Side-chain replacements in a minibinder against a TFIIB-type domain-containing protein

The target, a TFIIB-type domain-containing protein from a Deltaproteobacteria bacterium: MFDDRDIEEEPKVKPQVPLSKIKFYEFDCPNCDANNPMNDGFKHDDEIVCLFCGLEFKVKTLSEDRFKLIPI

The starting binder, a minibinder of 92 residues: SPEYEAELAKIIAAILRDIAAGFKELLKMLKEDPKVANDPEFQEAYADLQEELKKIQKKNKKLIKRHPDVFDEVQNENMEILREIKKIIKAQ

The two are predicted to dock like this:
Amino acid sequence: MFDDRDIEEEPKVKPQVPLSKIKFYEFDCPNCDANNPMNDGFKHDDEIVCLFCGLEFKVKTLSEDRFKLIPI
Amino acid sequence: SPEYEAELAKIIAAILRDIAAGFKELLKMLKEDPKVANDPEFQEAYADLQEELKKIQKKNKKLIKRHPDVFDEVQNENMEILREIKKIIKAQ
């Protein structure tokens, strides 16, 4: 009797996180160049503020490691 | 060298803690009397601390990222205090 069903392998591919749920934890202000660390993080479509110059931006996530900031 | 970098990180973190202490003093003044936000002496001290923080974060960005165990707490503290100060000033 030949039965190969006993071979178990864990999946090697992790589920891909939707871009809208990817978090970033710092940004450089496009207006004043100040670095803004953010412990709670931010994600796509969040509205954030530079705590040095006061300008506000909307987050547009481009990839798992890139985003752009649109002035509001 | 690793030993030099660790000592530099401690020095930079101490400076960041001094900046945090300065911001805490300003926040205490604001909580006691929010109208102090309009005093030129307050505004100058606040701007000076913000500029100091901005410069040290920018100059030491790589060092800070490489030593999160040294820097994360004081960096989070500085940013939270700034957020609280800005909130009180905005309400004025």

The site combines strands and loops of the target. Binder helices 3 and 4 gather around the target's hydrophobic loop residues L51 and F52, with helix 4 also reaching target N36, P37 and N39. Lysines on helix 3 pair with the target's acidic E26, D28 and D33.

All structures and effects described here come from computation, not from experiment. Each design makes one replacement in the parent, the best design up to that point.

Once K54N is made in helix 3, the binder is predicted to bind the target much as before. Asparagine still rests against target A34 and F52 but lacks the lysine's hydrogen bond to the backbone of target C32. Binder Q57 and K58 gain bonds to the target backbone at N35 and D33, which may offset the loss. The parent keeps K54.

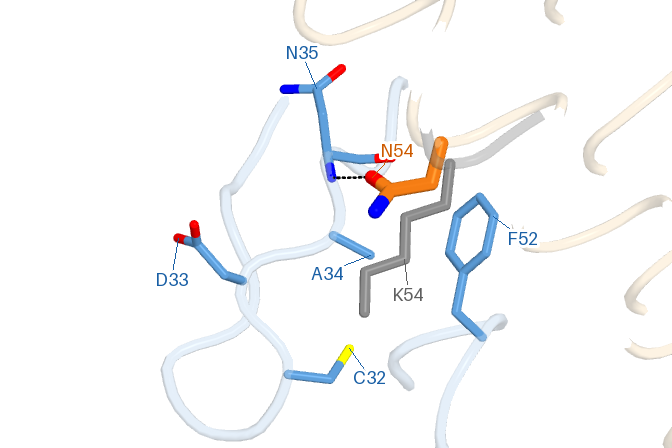
K54N, with the old side chain in gray, the new one in orange, and target C32, D33, A34, N35 and F52 in blue. Here and below, any dashes link polar atoms that lie close in one sampled model; the discussion ignores those that don't recur across predictions.

In the presence of E51K, also in helix 3, modelled binding appears unaffected. Neither side chain makes lasting contact with the target, which probably explains why even a charge reversal matters so little. The replacement is not kept.

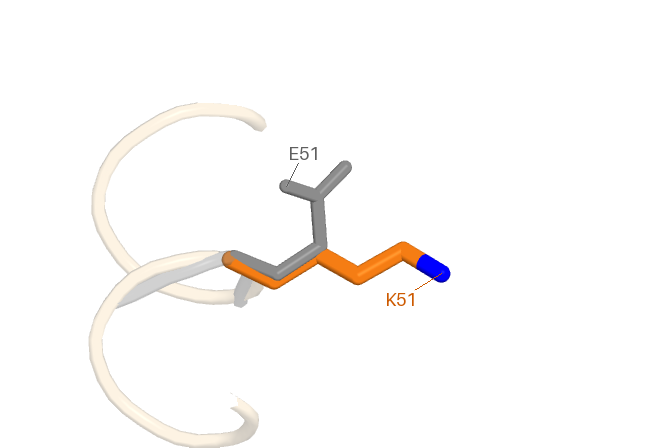
E51K, with no target residue close enough to be drawn.

When M79V is introduced into helix 4 of the parent, predicted binding is weakened. Methionine lies against target N36, P37, L51 and F52, whereas the valine design cannot be placed reliably on the target. A short, branched side chain plausibly cannot span this patch, and M79 stays.

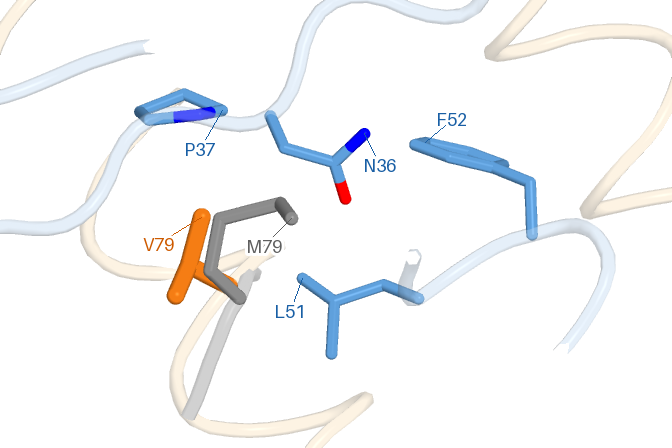
M79V beside target N36, P37, L51 and F52.

Carrying Q75I in helix 4, the binder is expected to bind better than the parent. Glutamine only grazes target P37, while isoleucine settles against it, a nonpolar side chain that likely suits the proline ring. Elsewhere, binder Q50 gains packing with target F52 and binder K86 with target V49, while binder R83 leaves target L51. This design becomes the parent.

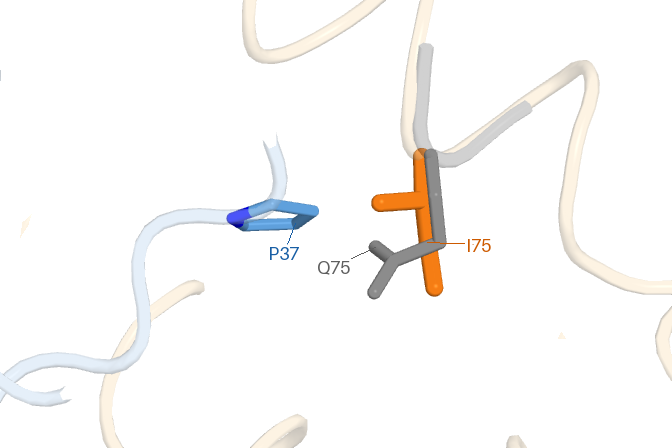
Q75I beside target P37.

Computed binding strength for Q50M, in helix 3, seems lower than for the parent. Methionine preserves the contact with target F52, but it cannot donate the hydrogen bonds that glutamine makes to the backbone of target L51 and F52. That loss is the likely cost, although binder R83 and K86 pick up contacts with target L51 as K86 leaves target V49. The parent is retained.

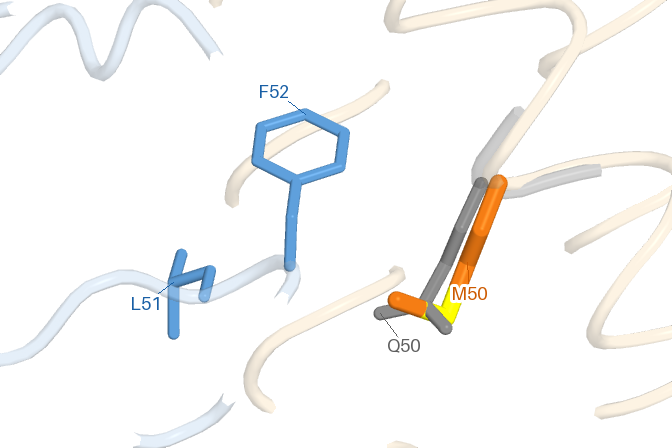
Q50M beside target L51 and F52.

In the L82I design, the binder's predicted hold on the target is weaker. Leucine at this helix 4 position touches both target L51 and F52, but isoleucine reaches only L51, and binder K86 loses target V49. Since the two side chains are the same size, the position of the branch appears to matter. L82 stays.

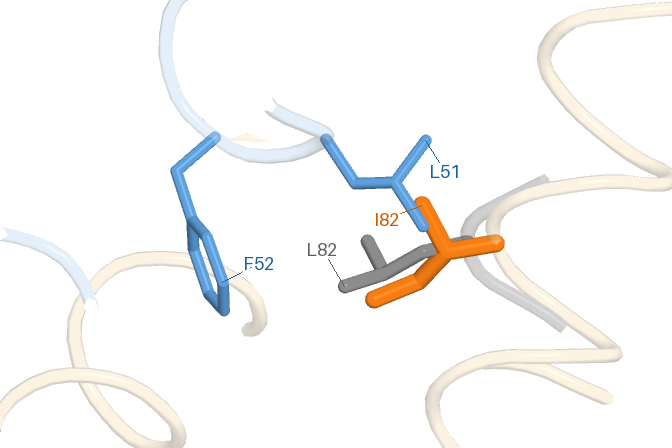
L82I beside target L51 and F52.

With I11E in helix 1, the binder is predicted to bind about as tightly as before. Neither residue has a steady contact with the target, so the added charge presumably has little to act on at the interface. The parent is unchanged.

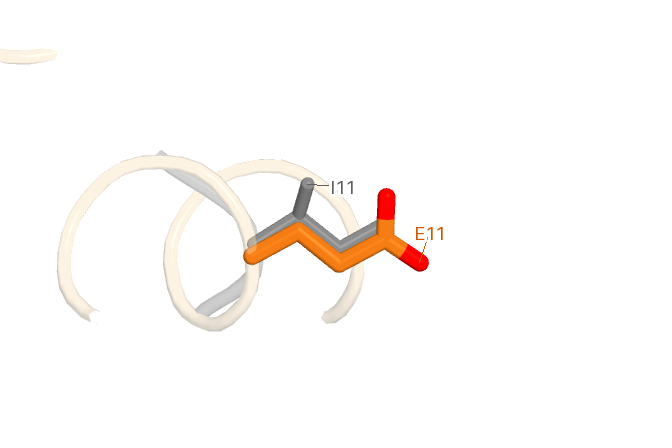
I11E, with no target residue near enough to be shown.

In the presence of Y46W, in helix 3, modelled binding appears greatly diminished. Tyrosine only brushes target L51, yet with tryptophan no dependable bound arrangement emerges. The larger ring may not fit beside the target loop, though so light a contact does not explain so large a loss. Y46 stays.

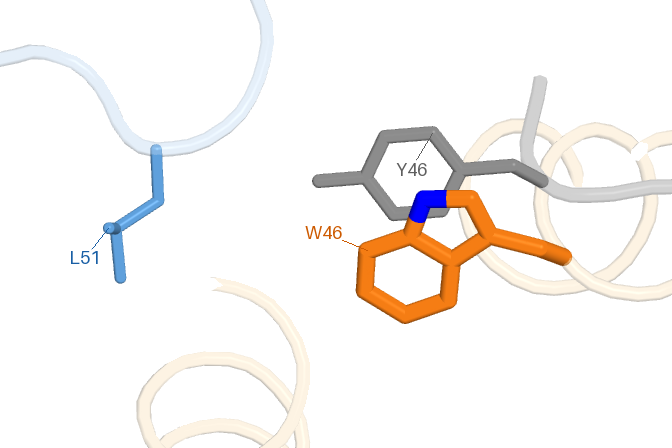
Y46W beside target L51.

When Q50K is introduced into the parent, predicted binding is improved. Like glutamine, lysine lies against target F52 and hydrogen bonds to its backbone. The bond to target L51 goes, while binder R83 regains its packing there. Lysine offers a long nonpolar stem, as methionine does, but ends in a charged donor, which may suit the backbone carbonyl especially well. Q50K joins Q75I in the parent.

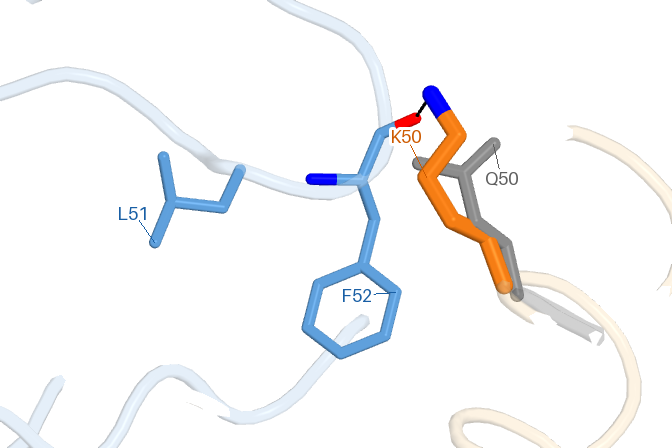
Q50K beside target L51 and F52.

Carrying L53H in helix 3, the binder is expected to bind worse than the parent. Histidine still meets target F52, but its polar ring is probably a poorer partner for that side chain than leucine is. Binder I75 also loses touch with target P37. The replacement is dropped.

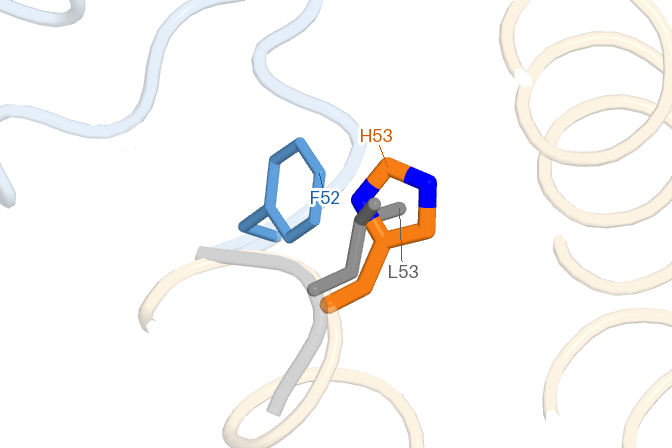
L53H beside target F52.

Computed binding strength for K50Y seems far lower than for the parent. Lysine supplies both packing and a backbone hydrogen bond at target F52, whereas the tyrosine design has no trustworthy placement. Tyrosine can donate a hydrogen bond too, but its bulky, rigid ring may be unable to fit where flexible side chains do. K50 stays.

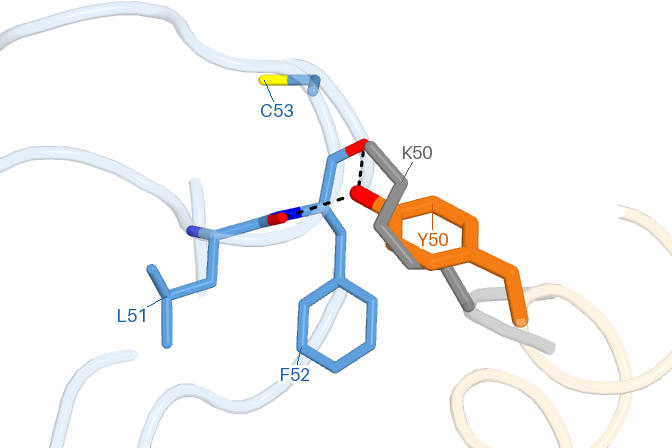
K50Y beside target L51, F52 and C53.

In the M79L design, the binder's predicted hold on the target is much weaker. The parent's methionine bridges target P37, L51 and F52, and with leucine, as with valine, the bound position is uncertain. Hydrophobicity alone thus seems insufficient, and the patch may need a flexible, unbranched chain. M79 is again retained.

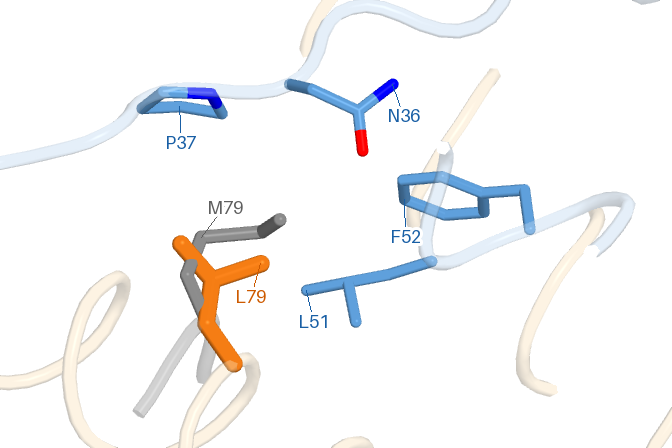
M79L beside target N36, P37, L51 and F52.

Once K86L is made in helix 4, the binder is predicted to bind far more tightly. Lysine leans on target V49, while leucine sits against target L51 and G54. One helical turn along, binder K90 now touches target G54, hydrogen bonds to its backbone and forms a salt bridge with target E56. Leucine probably seats this end of the helix better, so the gain may reflect both its own packing and these added contacts. K86L is carried forward.

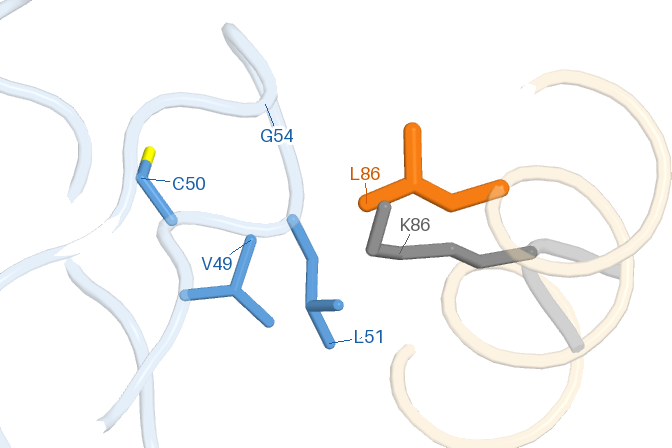
K86L beside target V49, C50, L51 and G54.

In the presence of Y46M, modelled binding appears diminished. Methionine lacks even the tyrosine's glancing contact with target L51, and binder K54, L86 and K90 lose their packing against target F52, L51 and G54, respectively. Together with the tryptophan result, this suggests that tyrosine has a shape that supports the surrounding interface. The parent keeps Y46.

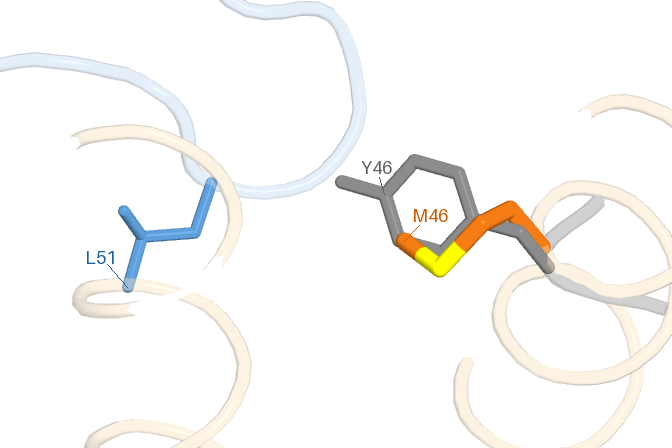
Y46M beside target L51.

When L53N is introduced into the parent, predicted binding is weakened. Asparagine remains against target F52, and binder K61 gains a salt bridge with target D28, but this is not enough. As with histidine, a polar side chain seems a poor substitute for leucine next to the aromatic ring. L53 stays.

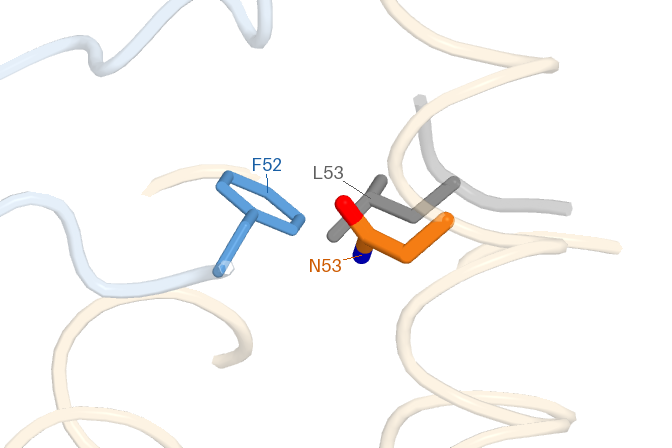
L53N beside target F52.

Carrying K61G in helix 3, the binder is expected to bind much like the parent. Lysine makes only marginal contact with target D28 in this parent, and glycine makes no steady contact, while binder Q57 gains a hydrogen bond to the backbone of target N35. The charge pair apparently contributes little. The replacement is not kept.

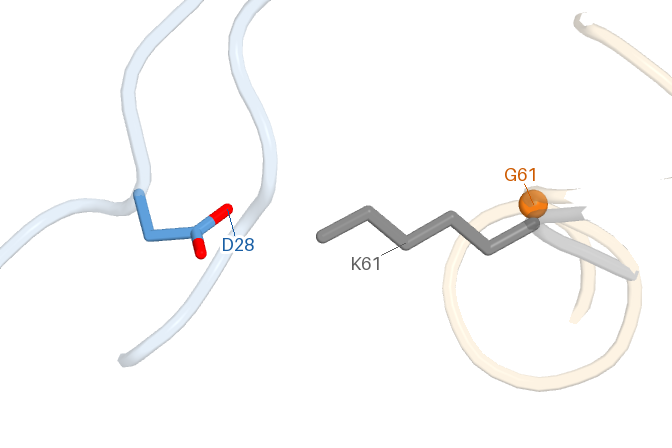
K61G beside target D28.

The best design of the series combines Q50K, Q75I and K86L. It is predicted to bind far better than the starting binder, and its interface is modelled with confidence.

Its sequence is: SPEYEAELAKIIAAILRDIAAGFKELLKMLKEDPKVANDPEFQEAYADLKEELKKIQKKNKKLIKRHPDVFDEVINENMEILREILKIIKAQ

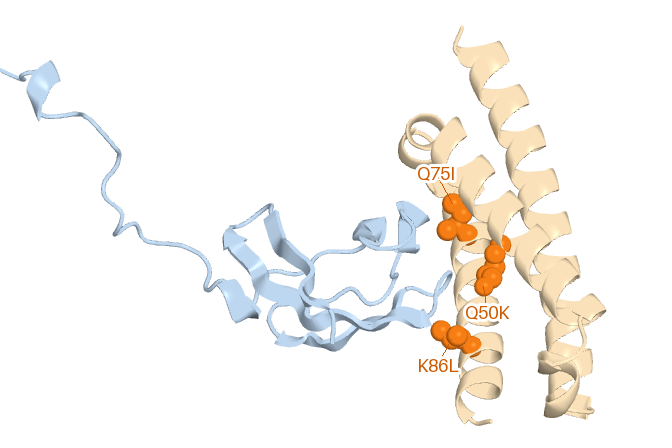
The whole final complex, with the target in pale blue, the binder in pale orange and the side chains that differ from the start as orange spheres.

The predictions favor a binder that surrounds target L51 and F52 with well-fitted nonpolar side chains: leucine at binder positions 53, 82 and 86, and methionine at 79. Isoleucine at 75 extends this surface over target P37. At binder position 50 they favor a flexible hydrogen bond donor that reaches the backbone of target F52, with lysine the best of those tried. Around this core, binder K54 and K90 bond to the target backbone, and binder K58, K65 and K90 pair with target D33, E26 and E56, though no design tests those salt bridges individually.

The predictions disfavor polar residues at binder position 53, branched ones at 79, isoleucine at 82, and methionine or tyrosine at 50. They also favor keeping Y46 despite its light contact with the target. The replacements tried at binder positions 11, 51, 54 and 61 make little predicted difference, so the priority is a close fit around the target's hydrophobic loop.